The target is the DNA/RNA-binding protein Alba from the TACK group.

Target sequence: MLSEQRRVTVGNKPLSNYIALVSTFLSQGVKEVVIRGKGENISKAVDLYNILHRRLGDYLKLTNVSIGTERVGGRAVSYIEITLQRTY

Starting nanobody (VHH), numbered sequentially along the chain: QVQLQESGGGLEQAGDSLRLSCAASGLTVPLPAMGWFRQAPGKEREFVAYINLIRGSTYYTNSVKGRFTISRDNAKNTVYLQMNSLKPEDTAVYYCARLLFFDPDTNRPYASYWGQGTQVTVSS

In silico complex, binder last:
Amino acid sequence: MLSEQRRVTVGNKPLSNYIALVSTFLSQGVKEVVIRGKGENISKAVDLYNILHRRLGDYLKLTNVSIGTERVGGRAVSYIEITLQRTY
Amino acid sequence: QVQLQESGGGLEQAGDSLRLSCAASGLTVPLPAMGWFRQAPGKEREFVAYINLIRGSTYYTNSVKGRFTISRDNAKNTVYLQMNSLKPEDTAVYYCARLLFFDPDTNRPYASYWGQGTQVTVSS
């Protein structure tokens, strides 16, 4: 099934919205979630990971972390991608 | 169509014991936790007890610690709430929930399915 992965890009909404979104994906059977944060939202992406890890560490495994730079409108912007996989 | 069925509610006197059961069926995705919540008339629903179904670890609200015990029977997809030393303030409708997790800091359950509730009444 092509829907085995979902991307969550952290933006300006409260952190609780992203927690709820990830939780919904996992409850629907999604096996892998990629949390993406750019620029000022990098710390918020890590905060999302930290909450999920604290609450679901036995249920989710950190499988990858990517960091780098992408260009947005000619401007270099730092990013993080954090990949979590359901263990059960 | 996830279904949770509570049972075991009733009328008890203060100091007595009661055991609630919650049987789950219809889950297509394994959710790692179950919990008990309660709602007294005119009050918001509050957390009582939670169990991680994978590791067996438990957590209780302060007012029930030492009196209530949550346990599980994974073969029957059932959790129990043993309620000892009952007090009138334990009077409420008790709901079981199957959930991804519960955040006690924000009093928020995530990805939750709820039962219909069972009434527990404790007279003095």

All structures and binding effects below are computed, and only experiments could confirm them.

## Design 1: I54P/S112D

With I54P/S112D, predicted affinity is far lower than for the starting nanobody, which remains the baseline. Binder I54, in CDR2, originally rests against target Y88, while S112, in CDR3, has no consistent target contact. The mutant cannot be placed reliably on Alba. Proline may distort CDR2, but its effect cannot be separated from that of the new charge.

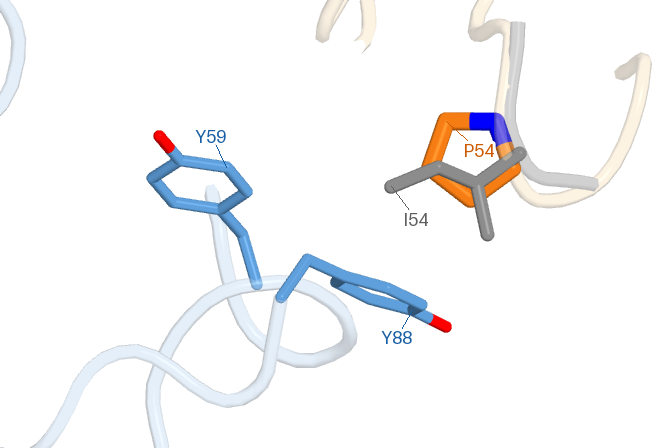
I54P is laid onto the baseline pose near target Y59 and Y88, with the old side chain gray, the new one orange and target residues blue. Dashes in these pictures mark polar contacts in a single prediction; the discussion ignores those that don't recur across predictions.

## Design 2: R55Q/Y110N

The R55Q/Y110N mutant is expected to be a much weaker binder. In the baseline, binder R55 in CDR2 forms a salt bridge with target D58, and binder Y110 in CDR3 covers the target's helical residues I19, A20 and S23. The mutations remove both a positive charge and an aromatic surface. Either loss could explain why no dependable binding mode emerges.

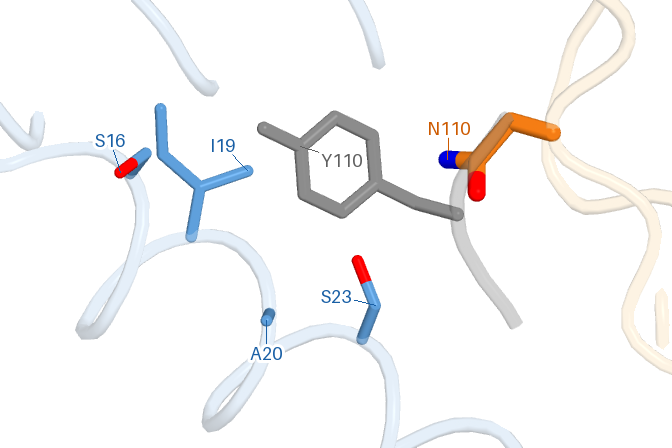
Y110N is shown with target S16, I19, A20 and S23.

## Design 3: F101R

F101R alone lowers predicted affinity sharply. The baseline phenylalanine, in CDR3, lies against target I19, R55 and L56, whereas the mutant has no well-defined position on the target. Arginine probably suits this site poorly because it brings a positive charge next to two hydrophobic side chains and another arginine.

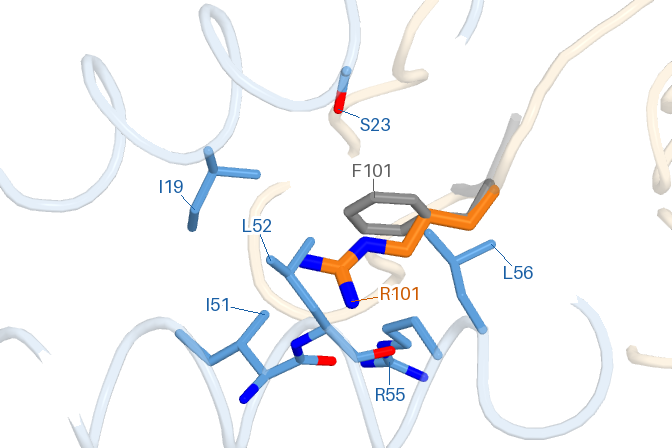
F101R is overlaid on the baseline pose among target I19, S23, I51, L52, R55 and L56.

## Design 4: F101V/D103H

Combining F101V and D103H in CDR3 gives a far lower predicted affinity. The new contacts cannot be assigned with confidence. Valine is hydrophobic but may be too short to span target I19, R55 and L56, and histidine lacks the negative charge that pairs binder D103 with target R55. Either mutation could be responsible.

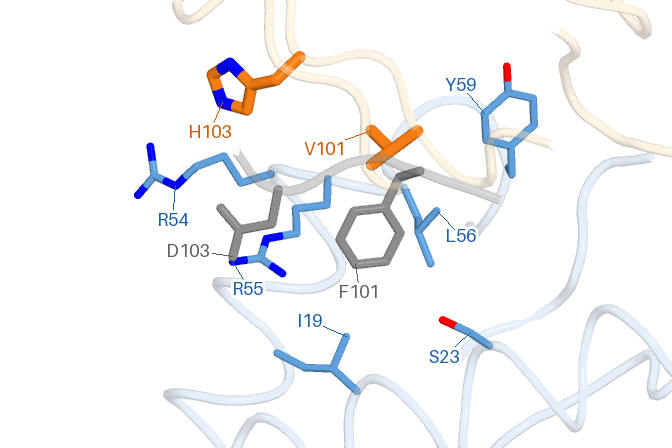
F101V/D103H appears with target I19, S23, R54, R55, L56 and Y59.

## Design 5: I54Y/S112A

I54Y/S112A is expected to make a stronger binder and becomes the baseline. The CDR2 tyrosine contacts target Y88 as isoleucine did, and binder position 112 still has no steady partner. Nearby, binder R55 loses its packing against target D58. An aromatic ring may suit target Y88, or alanine may favor the CDR3 conformation, but the contacts do not identify the source of the gain.

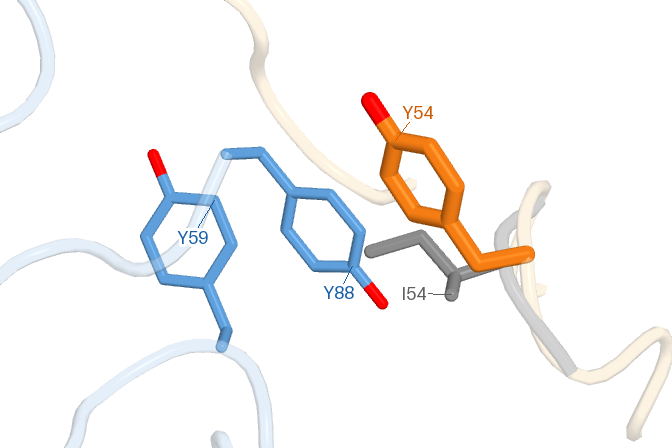
I54Y is shown beside target Y59 and Y88.

## Design 6: L31G/P104V

Predicted affinity is much lower after L31G/P104V. In the baseline, binder L31 in CDR1 meets target S27, and binder P104 in CDR3 lies against target R55. The mutant's placement is uncertain. Glycine removes a contacting side chain and valine releases the backbone constraint of proline, so both loops may become less ordered.

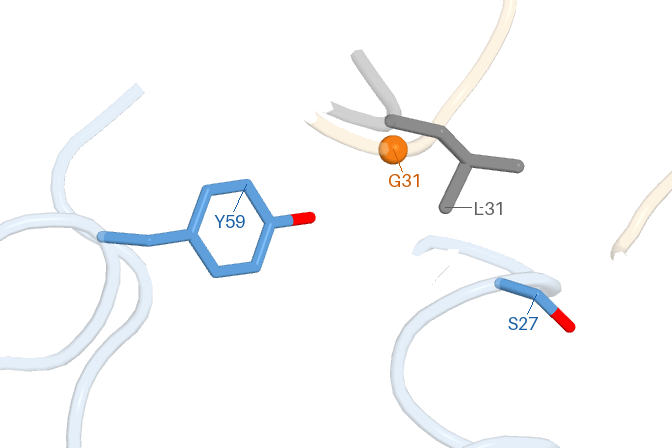
L31G is laid onto the baseline pose near target S27 and Y59.

## Design 7: R55Q/D103A

R55Q/D103A yields what is expected to be a far weaker binder, with no reliably modelled complex. Binder R55 only grazes target D58 in this baseline, while binder D103 forms a salt bridge with target R55. Losing the CDR3 carboxylate is therefore the more plausible cause, although neither mutation is tested alone.

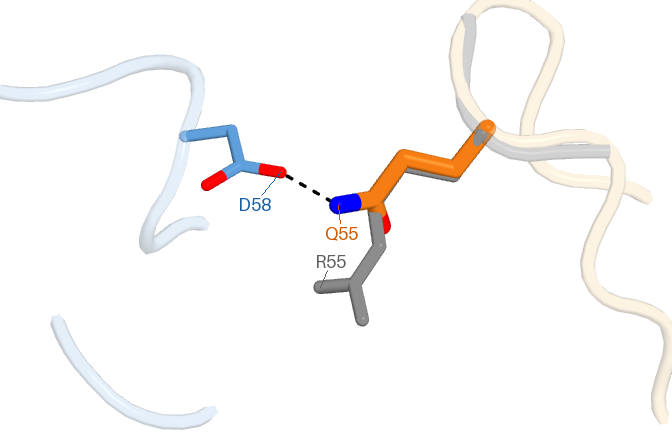
Binder mutation R55Q is shown with target D58.

## Design 8: Y113P

For the single mutation Y113P, predicted affinity is far lower. Binder Y113, at the end of CDR3, makes only marginal contact with target S27, yet the mutant has no convincing docked arrangement. So small a contact hardly explains the result. Proline may instead disturb the backbone or remove aromatic packing that supports the loop.

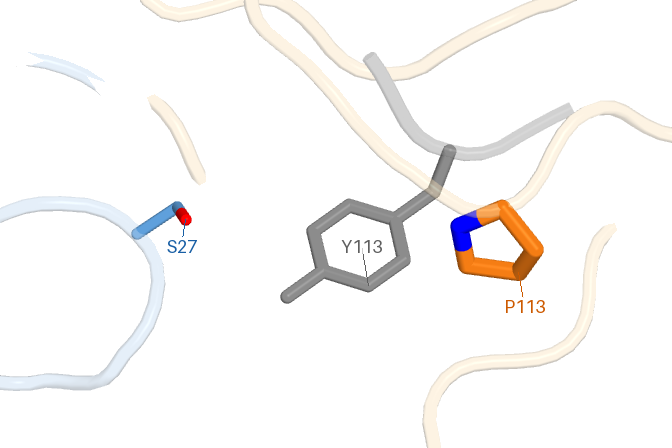
Y113P is overlaid on the baseline pose beside target S27.

## Design 9: L100F/D103Q

A much weaker binder is expected from L100F/D103Q. Binder L100, in CDR3, sits among target S23, L26, L56 and Y59, and binder D103 pairs with target R55. Phenylalanine may fit the leucine site poorly, and neutral glutamine cannot preserve the salt bridge. The mutant complex is too uncertain to distinguish these explanations.

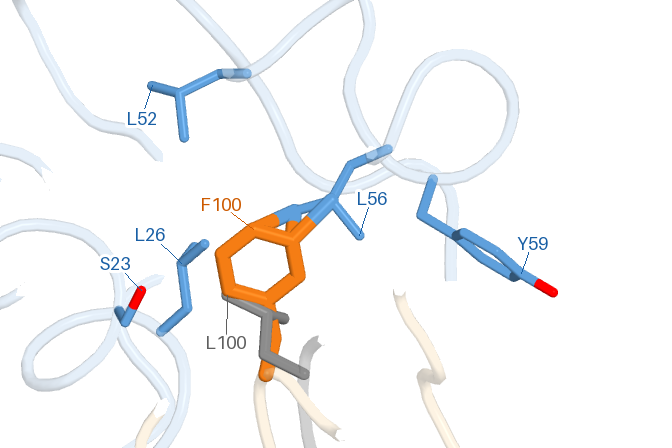
L100F is shown among target S23, L26, L52, L56 and Y59.

## Design 10: N52D

N52D gives a higher predicted affinity and joins I54Y/S112A in the baseline. The CDR2 asparagine has no persistent target contact, but aspartate packs against target Y59 and forms a hydrogen bond with it. A carboxylate is a good acceptor for a tyrosine hydroxyl, which probably explains a gain with almost no change in size.

Neighboring contacts also shift. The backbone hydrogen bond of binder P30 moves from target Y59 to Y88, binder P32 replaces P30 in packing against Y88, and binder R55 settles against Y59. Binder V29 loses its contact with target G29.

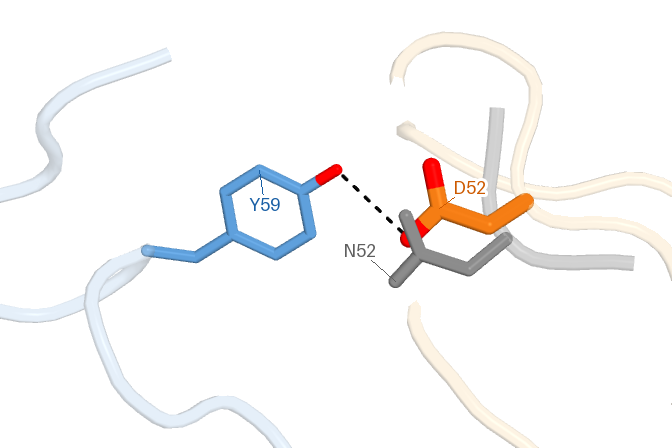
N52D is shown next to target Y59.

## Design 11: Y54P/P109D

With Y54P/P109D, the nanobody is expected to be a much weaker binder. Binder Y54 contacts both target Y59 and Y88, while proline retains only Y59. Position 109 in CDR3 has no stable target contact in either form. New contacts from binder V29 to target S27 and binder R108 to target S16 do not compensate. Adding one proline and removing another may unsettle both loops.

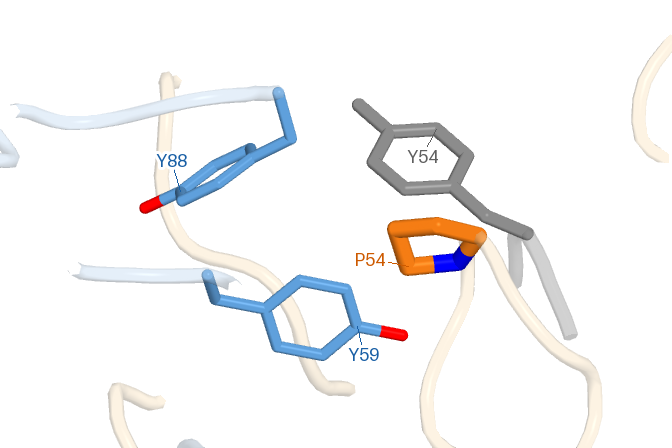
Y54P appears with target Y59 and Y88.

## Design 12: L100F/Y113F

Predicted affinity for L100F/Y113F is far lower than the baseline's. Binder F100 keeps leucine's contacts with target S23, L26 and L56 and also reaches Y88, while binder position 113 loses its light touch on target S27. Binder R55 gains a salt bridge to target D58, and binder R108 a hydrogen bond to target S16.

These added contacts do not account for the decline. Both designs containing L100F fare badly, which suggests that the ring fits less well than leucine, but each carries a second mutation.

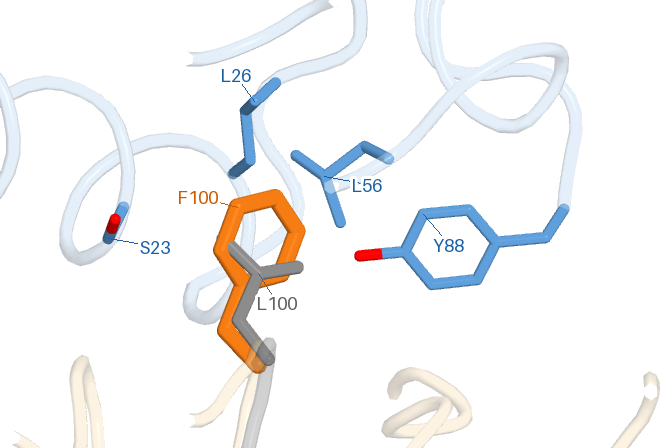
L100F is shown with target S23, L26, L56 and Y88.

## Design 13: R55H/A111R

R55H/A111R is expected to produce a far weaker binder. Histidine preserves the CDR2 contact with target Y59. In CDR3, A111 touches only target S23, whereas arginine extends to T24 and S27 and hydrogen-bonds to the latter. Binder P30 also regains packing against target Y88. The contacts leave the loss unexplained, though confining a large charged residue at an alanine site could be costly.

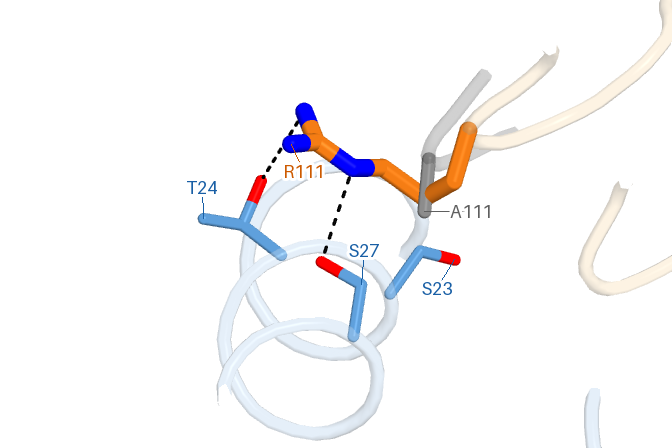
A111R is shown alongside target S23, T24 and S27.

## Design 14: P30Y/Y54I

Predicted affinity is higher with P30Y/Y54I, which becomes the baseline and retains N52D and S112A. In CDR1, Y30 keeps proline's contacts with target S27, G29 and R86 and its backbone hydrogen bond to Y88, and adds packing against Q28. Binder position 54 returns to isoleucine, touching target Y59 but no longer Y88.

Elsewhere, binder R108 gains a hydrogen bond to target S16, and binder Y110 loses contact with target S23. Broader coverage of the helix end by Y30 is a plausible source of the gain, but the reversion may also contribute.

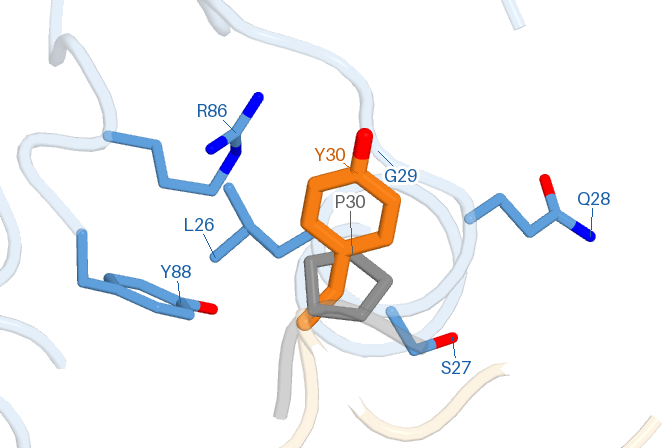
P30Y is shown with target L26, S27, Q28, G29, R86 and Y88.

## Design 15: P104N

The P104N mutant is expected to be a weaker binder, so the baseline is kept. In CDR3, asparagine replaces proline's packing against target R55 with a hydrogen bond to the same residue. That bond must compete with water, and it probably does not repay the loss of the ring's fit and rigidity.

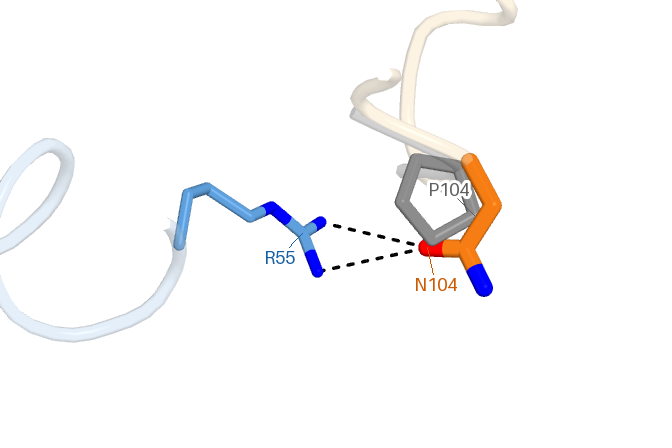
P104N is shown beside target R55.

## Design 16: R55L/P104Y

R55L/P104Y lowers predicted affinity substantially. Leucine maintains the CDR2 contact with target Y59, but binder Y104 only brushes target R55, where proline packed against it. Binder Y110 recovers its contact with target S23 without offsetting the loss. The result fits a preference for proline at 104, although removing the CDR2 charge may also matter.

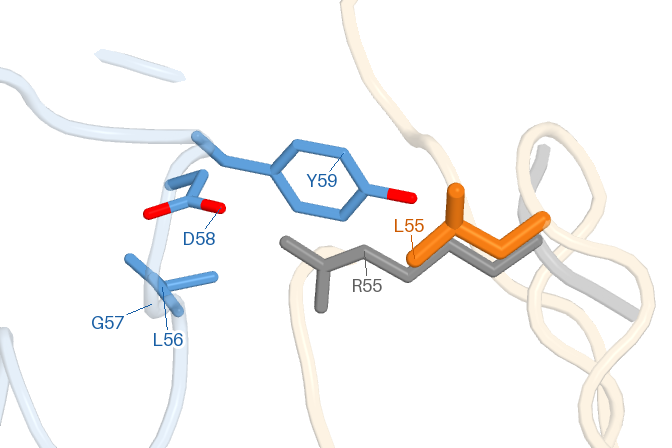
Binder mutation R55L appears with target L56, G57, D58 and Y59.

## Design 17: V29W/P104Y

After V29W/P104Y, predicted affinity is much lower. Tryptophan in CDR1 skims target Y88 just as valine does, so its bulk adds little contact. Binder Y104 again scarcely reaches target R55, and binder F101 loses target I19 while binder Y110 regains target S23. Replacing the proline may shift neighboring CDR3 residues, though an effect of V29W cannot be excluded.

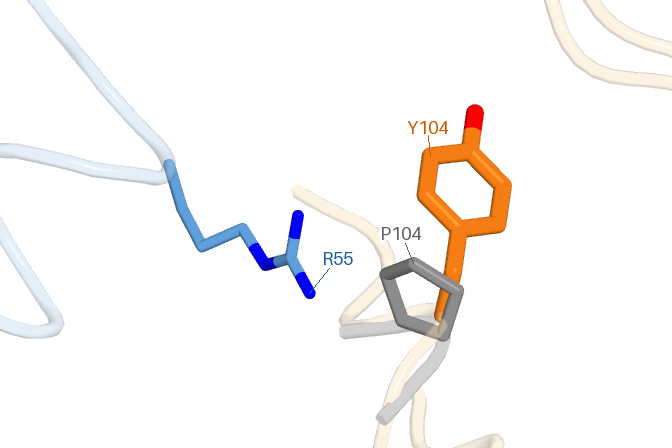
P104Y is shown near target R55.

## Final design and target preferences

Design 14 is the best overall. It differs from the start by P30Y/N52D/S112A, has a confidently modelled interface, and is expected to be a much stronger binder than the starting nanobody.

Final sequence: QVQLQESGGGLEQAGDSLRLSCAASGLTVYLPAMGWFRQAPGKEREFVAYIDLIRGSTYYTNSVKGRFTISRDNAKNTVYLQMNSLKPEDTAVYYCARLLFFDPDTNRPYAAYWGQGTQVTVSS

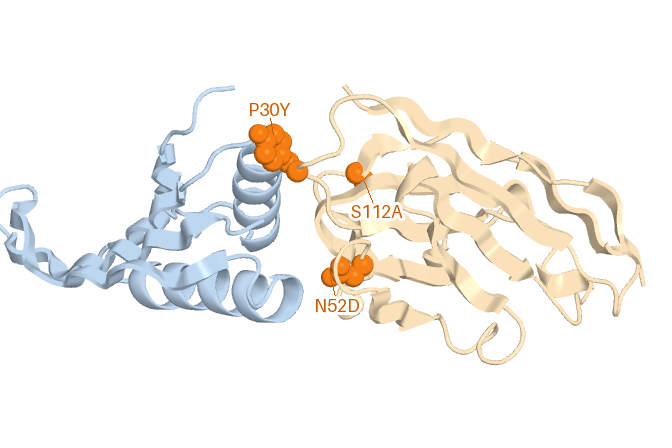
The final complex shows Alba in pale blue and the nanobody in pale orange, with the side chains of P30Y/N52D/S112A as orange spheres.

The predictions favor a CDR3 that presents well-fitted hydrophobic side chains to Alba's helices. Binder L100 meets target S23, L26 and L56, binder F101 covers target I19, R55 and L56, binder Y110 lies on target I19 and A20, and the small binder A111 sits against target S23. Acidic binder residues D103 and D105 pair with target R55, with D105 also reaching R54, and a proline between them supplies packing. Single mutations support keeping F101, P104 and the peripheral Y113, while the other CDR3 preferences rest on paired mutations or modelled contacts.

In the other loops, the clearest predicted preference is for aspartate at binder position 52, hydrogen-bonded to target Y59. Tyrosine at binder position 30 appears to suit the surface around target S27, Q28 and G29. Position 54 accommodates isoleucine or tyrosine, and A112 is carried along without a demonstrated role.

The predictions disfavor arginine at binder position 101, proline at 113 and replacement of P104. On the less direct evidence of paired mutations, they also argue against proline at 54, loss of the D103 charge and larger side chains at 100 or 111, even when those side chains reach more of the target.